# Antibiotic biosynthesis monooxygenase from Caldilineaceae: variants of a nanobody binder

Target, numbered sequentially as shown: MTDRIRMVAEFTVKPENLAAFKRLVGQIVDLVARNEPDALSYEWFFNDDESICTILEVYKDVPAVNAHMANVGPTLYEIMDVAPMTLLHVCGAVPDEMKPTIASMGGTVHTPFAGITREFVAA

Starting nanobody, also numbered sequentially: QVQLQESGGGLVQAGGSLRLSCAASGRTDSIASMGWFRQAPGKEREFVAAVFRLFEFTYNADSVKGRFTISRDNAKNTVSLQMNSLKPEDTAVYYCAASSRFLLREEDVDYWGQGTQVTVSS

Here is the predicted structure of the unmutated complex.
């Protein structure tokens, strides 16, 4: 088992907010790319009519999650203001002190049970 | 129960500064966000700034960015709003707010202060 923290979140996006949402997601992806070497995966996906956006996140460990919030907190706040986050699952060995914050965002904590992770070799 | 007590309002000339404070007492362990809203005469109450229990970043409304600084003193359980370069359009009743939610939206505010008047004269 790794110390990795994985998240899935879902945002519901109204048509009138779609342009602002896309701009903010572009900004948050740029911030993560520039400043978070330990955000191992950070990918946003739309459904067909762009009314639901799903993000899949993988962080090296709990310190990487803390660095993420320090880096993008204001931008995430603005995203949540224009598009409700209707699902947040935080998966991994989450310390007790993080649980109130996750709950305040409407999220739930899911502990490791079973699985495999394959690493690929960088070129 | 949480009680919020504001102080620091008053009359100031345009270009001047004021510092608002909000002291929180009671069961504050459920509070995730605190901050300030304001309401000018004849207008809807609007968000000004927020701080968060477990994060160091702050969030300001665009209209006050660069002029207002919100800060938190955990030892004294207080939140302050330093207001610089004040303009007549900053004239409003300023309300301290606290929420169990991360997002400090007016509809999610659990506790309000009584309000403190800030008047900026030309």
């Amino acid at each position: 088992m790794t110390d990795r923290i994985r998240m899935v979140a879902e945002f519901t996006v109204k048509p009138e907010n779609l342009a602002a949402f896309k701009r903010l997601v572009g900004q948050i992806v740029d911030l993560v790319a520039r400043n978070e070497p330990d955000a191992l995966s950070y990918e946003w996906f739309f459904n067909d009519d762009e009314s639901i956006c799903t993000i899949l996140e993988v962080y090296k460990d709990v310190p990487a999650v803390n660095a993420h919030m320090a880096n993008v907190g204001p931008t995430l706040y603005e995203i949540m203001d224009v598009a409700p986050m209707t699902l947040l699952h935080v998966c991994g060995a989450v310390p007790d002190e993080m649980k109130p914050t996750i709950a305040s965002m409407g999220g739930t904590v899911h502990t490791p049970f079973a699985g495999i992770t394959r690493e690929f070799v960088a070129a | 129960q949480v009680q919020l007590q504001e102080s620091g309002g008053g009359l100031v000339q345009a270009g001047g500064s004021l510092r608002l404070s909000c002291a929180a007492s009671g069961r504050t362990d459920s509070i995730a966000s605190m901050g300030w809203f304001r309401q000018a005469p004849g207008k809807e109450r609007e968000f000004v700034a927020a701080v968060f229990r477990l994060f160091e970043f702050t969030y300001n409304a665009d209209s006050v960015k660069g002029r207002f600084t919100i800060s938190r003193d955990n030892a004294k359980n207080t939140v302050s709003l330093q207001m610089n370069s004040l303009k007549p359009e900053d004239t409003a009743v300023y309300y301290c707010a606290a929420s169990s939610r991360f997002l400090l939206r007016e509809e999610d505010v659990d506790y309000w202060g009584q309000g403190t008047q800030v008047t900026v004269s030309s």

All structures, and the direction of every change in binding, are computational predictions that no measurement has confirmed.

## F57L/F102D

The first variant changes two aromatic residues of the starting design, the first parent (the best design so far). In the binder's CDR2, Phe57 packs against target Gly73 and Pro74. In CDR3, Phe102 packs against target Tyr77, Met80, Ser104 and Met105, and its backbone hydrogen-bonds with the backbone of Ser104. In this model, F57L/F102D appears to leave the binder far worse at binding the target, so the parent stays. The variant's predicted pose is too uncertain to give new contacts. Placing a charged Asp among largely nonpolar neighbors is a likely problem, but the pair doesn't separate the two mutations.

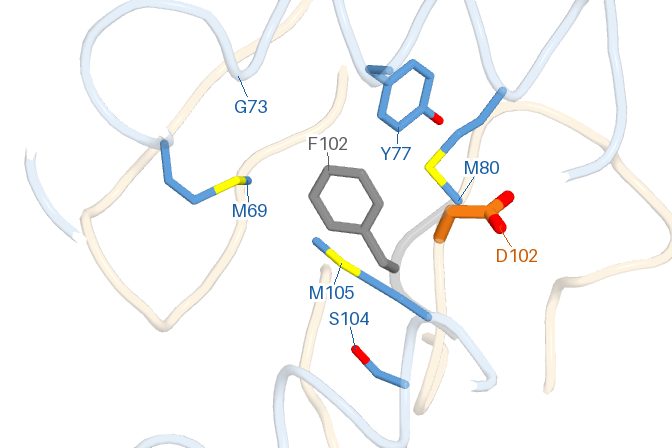
F102D laid onto the parent's pose, with the old side chain in gray, the new one in orange and target residues Met69, Gly73, Tyr77, Met80, Ser104 and Met105 in blue. Dashes in these pictures mark polar contacts in a single prediction; the text goes by what most predictions agree on, which may be fewer bonds.

## R101H/R105N

Both mutations fall in CDR3. Binder Arg101 makes only slight contact with target Ser104, while binder Arg105 forms a salt bridge with target Asp81. With R101H/R105N installed, the binder is predicted to prove a far inferior one, and the parent is kept. No reliable contacts can be read for either new residue. Asn is uncharged and cannot replace the salt bridge, which probably contributes, though R101H may matter too.

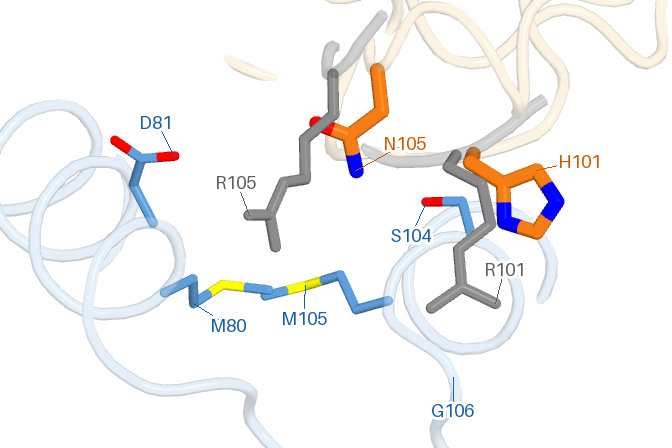
R101H and R105N, shown with target residues Met80, Asp81, Ser104, Met105 and Gly106.

## F55Y/L103G

Binder Phe55, in CDR2, packs against target Met69, Thr101 and Met105. Binder Leu103, in CDR3, packs against target Tyr77, Met80 and Asp81. For the F55Y/L103G variant, we'd expect binding to be much weaker than the parent's, which remains in place. The model doesn't settle on a trustworthy arrangement for Tyr55 or Gly103. Gly has no side chain with which to replace Leu103's packing, a plausible source of loss, but the effect of F55Y cannot be separated from it.

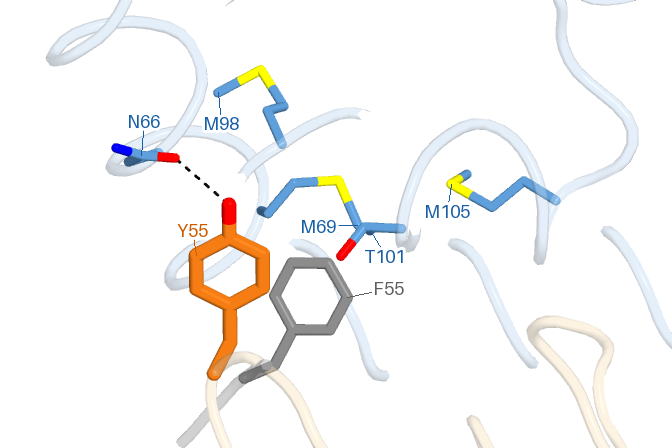
F55Y, shown with target residues Asn66, Met69, Met98, Thr101 and Met105.

## L104F

This single mutation sits in CDR3, where the backbone of binder Leu104 hydrogen-bonds to target Tyr77. When introduced into this binder, L104F is predicted to impair binding to the target, and the parent stands. Phe104 keeps the backbone hydrogen bond, but neighboring binder Leu103 no longer packs against target Asp81. The bulkier ring may disturb the loop around it, an inference from size alone.

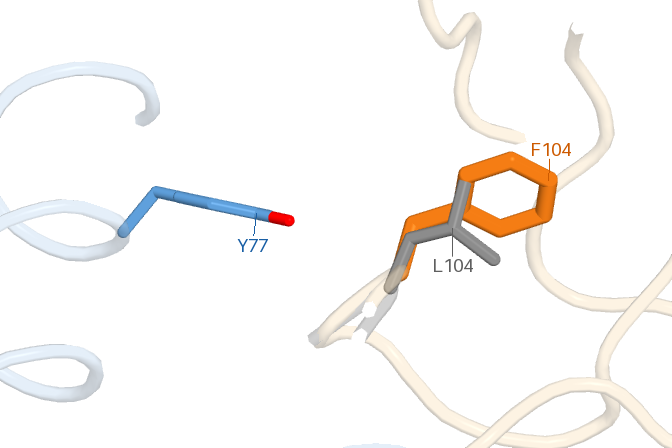
L104F, shown with target residue Tyr77.

## L54G/F55W

Two neighboring CDR2 residues change. Binder Leu54 lightly touches target Glu97 and Thr101; binder Phe55 packs against target Met69, Thr101 and Met105. Under L54G/F55W, the interface with the target is predicted to become stronger, and this variant becomes the new parent. Gly54 keeps a slight contact with Thr101. Trp55 packs against Met69 and Thr101 but not Met105, while the backbone of binder Arg53 gains a hydrogen bond to Thr101. Trp offers a larger aromatic surface, which may help, but the model doesn't show how much each mutation contributes.

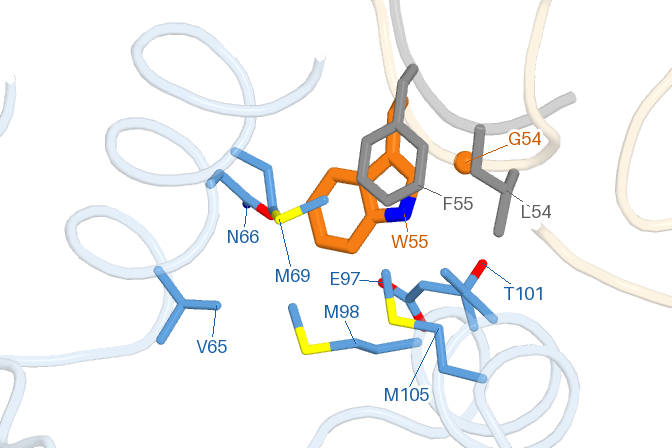
L54G and F55W, shown with target residues Val65, Asn66, Met69, Glu97, Met98, Thr101 and Met105.

## F52L/W55F

The new parent carries Gly54 and Trp55. Here, binder Phe52, which packs against target Tyr77, becomes Leu, and binder Trp55, which packs against target Met69 and Thr101, returns to Phe. The predicted outcome for F52L/W55F is a large loss of affinity; the parent is unchanged. The modelled complex is too unsettled to describe replacement contacts. Both mutations reduce aromatic surface, a possible shared cause, but their separate effects are unknown.

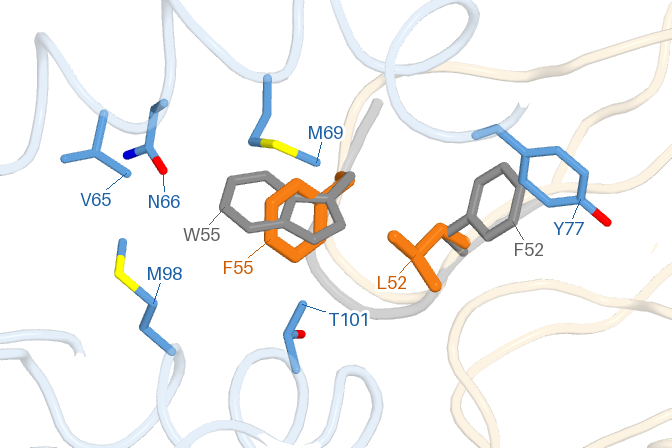
F52L and W55F laid onto the parent's pose, shown with target residues Val65, Asn66, Met69, Tyr77, Met98 and Thr101.

## F102V

Binder Phe102 is now changed alone. In the parent it packs against target Tyr77, Met80 and Met105 and shares a backbone-to-backbone hydrogen bond with Ser104. In this model, F102V appears to leave the binder far worse at binding the target, and the parent is retained. Where Val102 would rest is not predicted with confidence. Val is smaller and lacks an aromatic ring, so it probably fills this site poorly.

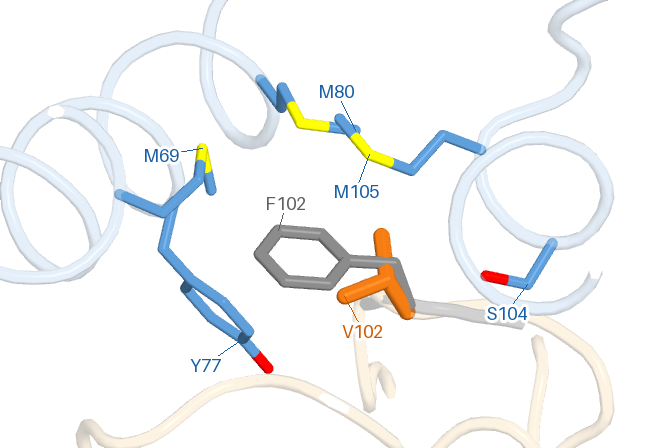
F102V, shown with target residues Met69, Tyr77, Met80, Ser104 and Met105.

## S33T/G54K

Binder Ser33, in CDR1, has no lasting contact with the target, and binder Gly54 only grazes target Thr101. With S33T/G54K installed, the binder is predicted to prove a far inferior one, so the parent carries on. Thr33 still makes no steady contact. Lys54 packs against Thr101, yet the backbone hydrogen bond from binder Arg53 to that same target residue disappears. That loss may contribute, but neither mutation is isolated.

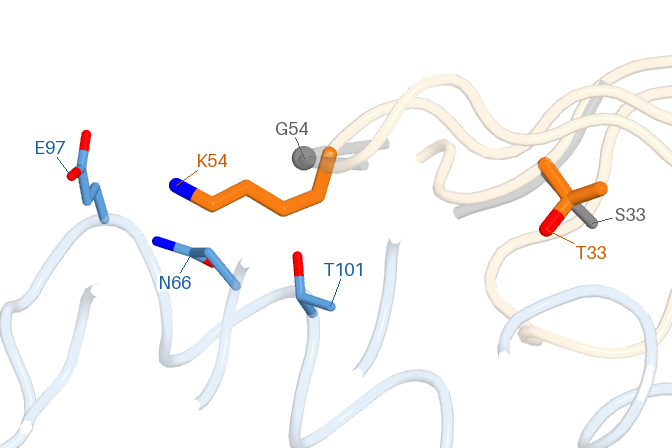
S33T and G54K, shown with target residues Asn66, Glu97 and Thr101.

## F52Y

Binder Phe52 changes alone, from a position where it packs against target Tyr77. For the F52Y variant, we'd expect binding to be much weaker than the parent's, and the parent holds its place. Tyr52 still packs against Tyr77, so the listed contacts don't explain the size of the predicted drop. The added hydroxyl makes the side chain more polar, which may suit this spot less well.

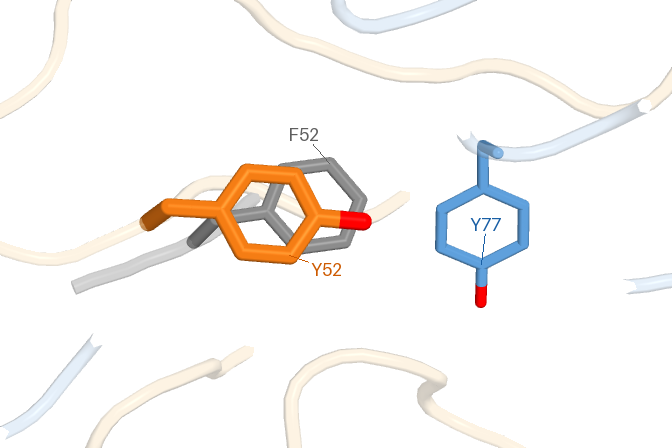
F52Y, shown with target residue Tyr77.

## Y59G

Binder Tyr59, in CDR2, packs against target Pro74, Tyr77 and Glu78. When introduced into this binder, Y59G is predicted to impair binding to the target severely, and the parent remains. The model gives no dependable placement for Gly59. Removing the whole side chain also removes the means of making those packing contacts, which is the likely reason.

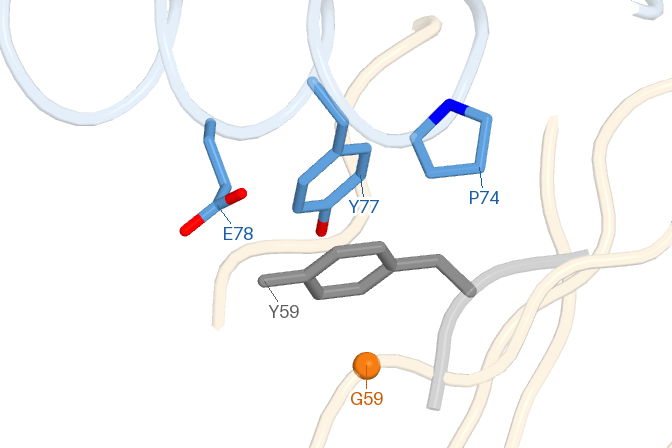
Y59G laid onto the parent's pose, shown with target residues Pro74, Tyr77 and Glu78.

## F52V

Binder Phe52, still packed against target Tyr77 in the parent, is tested with a small aliphatic side chain. Under F52V, the interface with the target is predicted to become much weaker; the parent is not replaced. No contacts for Val52 can be assigned with confidence. Val offers less surface and no ring to set against Tyr77, a reasonable but unproven explanation.

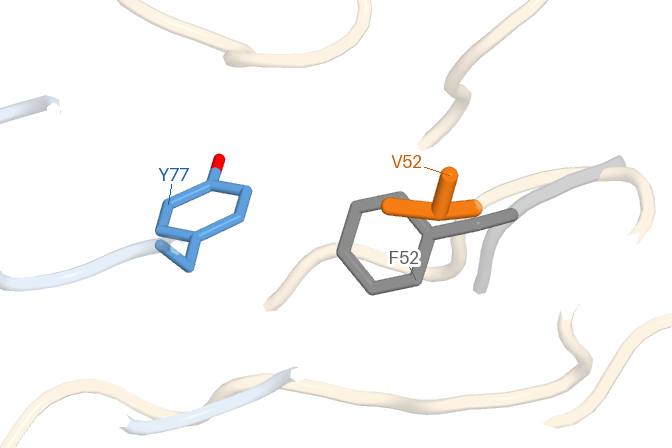
F52V, shown with target residue Tyr77.

## Y59L/F102L

Two aromatic residues become Leu. Binder Tyr59 packs against target Pro74, Tyr77 and Glu78; binder Phe102 packs against target Tyr77, Met80 and Met105, with its backbone hydrogen bond to Ser104. The predicted outcome for Y59L/F102L is a loss of affinity, leaving the parent in place. Leu59 keeps only Tyr77. Leu102 keeps Met80, Met105 and the backbone hydrogen bond but loses Tyr77. Binder Ala32 and Phe57 gain packing on Ser104 and Tyr77, respectively, while the Arg53 backbone hydrogen bond to Thr101 is lost. The smaller, non-aromatic side chains may cover the target less fully; the pair leaves their shares unresolved.

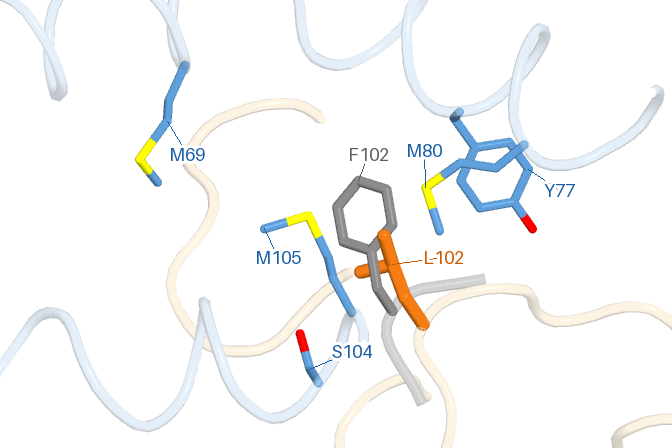
F102L, shown with target residues Met69, Tyr77, Met80, Ser104 and Met105.

## R101L

Binder Arg101, in CDR3, makes only a slight contact with target Ser104. In this model, R101L appears to leave the binder better at binding the target, and the variant becomes the new parent. Leu101 touches Ser104 just as lightly, so the contacts don't account for the gain. Arg101 has no salt bridge here, so losing its charge may cost little.

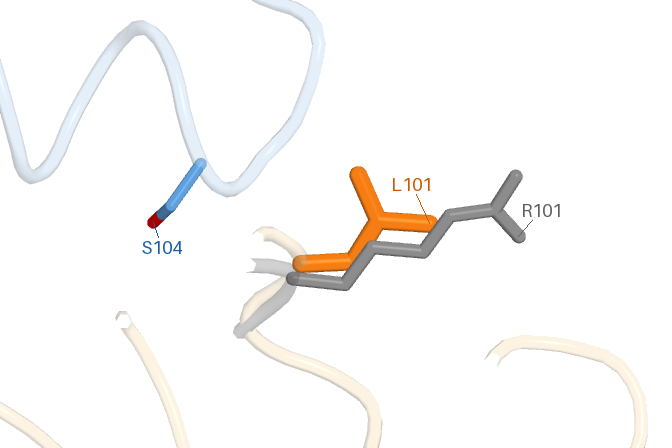
R101L, shown with target residue Ser104.

## A32G

The parent now combines Gly54, Trp55 and Leu101. Its Ala32, in CDR1, lightly touches target Ser104. With A32G installed, the binder is predicted to prove an equivalent one, and the parent is kept. Gly32 retains the light contact, and binder Trp55 gains packing on target Leu76. The change in side-chain size is small, consistent with little effect.

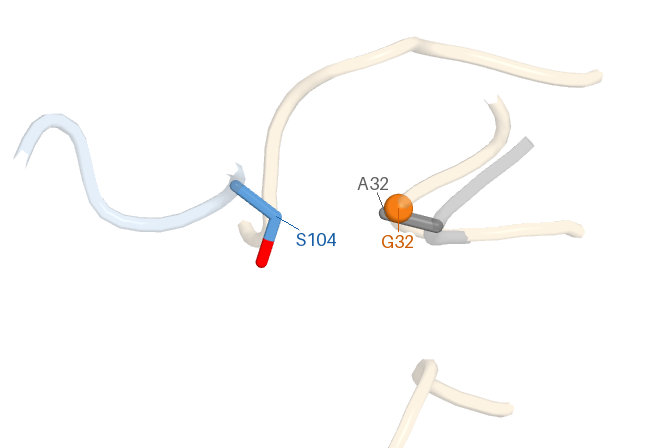
A32G, shown with target residue Ser104.

## R53Q/F57H

Both mutations lie in CDR2. Binder Arg53 slightly touches target Thr101, while binder Phe57 packs against target Gly73, Pro74 and Tyr77. For the R53Q/F57H variant, we'd expect binding to be much weaker than the parent's, which stays. The new side chains have no clearly predicted positions. His is more polar than Phe and may be a poorer packing partner, but R53Q could also contribute.

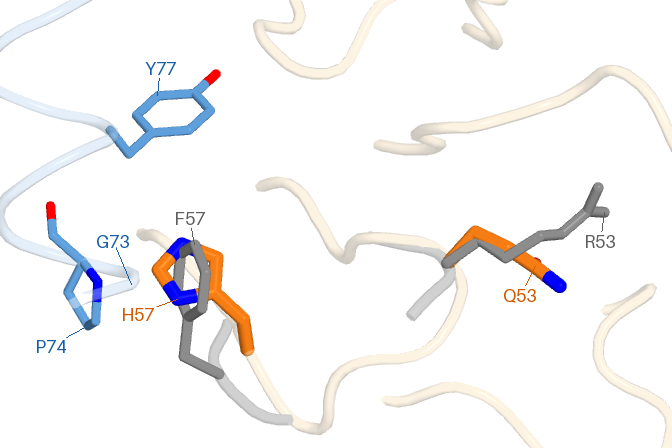
R53Q and F57H laid onto the parent's pose, shown with target residues Gly73, Pro74 and Tyr77.

## W55Y/R105K

Binder Trp55 packs against target Met69, Gly73, Thr101 and Met105; binder Arg105 now only lightly touches target Asp81. When introduced into this binder, W55Y/R105K is predicted to impair binding to the target severely, and the parent is unchanged. Tyr55 keeps Met69 and Thr101 but loses Gly73 and Met105. Lys105 retains the light contact with Asp81, and binder Phe57 and Phe102 both gain packing on Met69. Tyr's smaller aromatic surface may explain part of the drop, though the mutations are not separated.

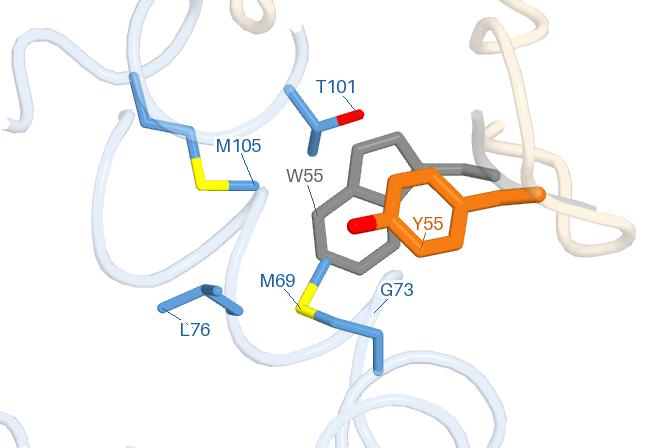
W55Y, shown with target residues Met69, Gly73, Leu76, Thr101 and Met105.

## Final design

The overall best is the starting nanobody with L54G/F55W/R101L, predicted to bind better than the start: QVQLQESGGGLVQAGGSLRLSCAASGRTDSIASMGWFRQAPGKEREFVAAVFRGWEFTYNADSVKGRFTISRDNAKNTVSLQMNSLKPEDTAVYYCAASSLFLLREEDVDYWGQGTQVTVSS

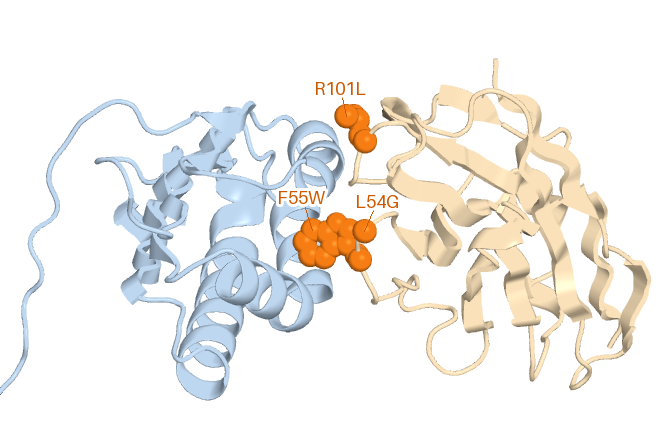
The whole final complex, with the target in pale blue, the binder in pale orange and the side chains that differ from the start as orange spheres.

## What this target wants from a binder

The predictions favor an aromatic CDR2 and CDR3 surface against the target's helices, centered on target Tyr77. Phe is the best-supported choice at binder position 52: Tyr and Val each fare far worse alone. Phe102 is similarly favored over Val, while the losses with Asp and Leu come in pairs. At position 59, Tyr clearly outperforms Gly; Leu is less certain.

Trp at position 55 belongs to a favorable pair with Gly54, and variants replacing it with Phe or Tyr do poorly, always alongside another mutation. Phe57 also looks worth keeping, with the same caution about Leu and His. In CDR3, Leu104 is preferred to Phe, and Leu103 is a sensible nonpolar choice, although Gly103 is tested only in a pair.

Arg105 suits the acidic target Asp81, but its contact varies between models and its replacements are never isolated. At position 101, Leu is favored over Arg, while position 32 tolerates Ala or Gly. The predictions advise against shrinking the central aromatics, adding polarity at Phe52, or assuming that a retained contact means retained binding.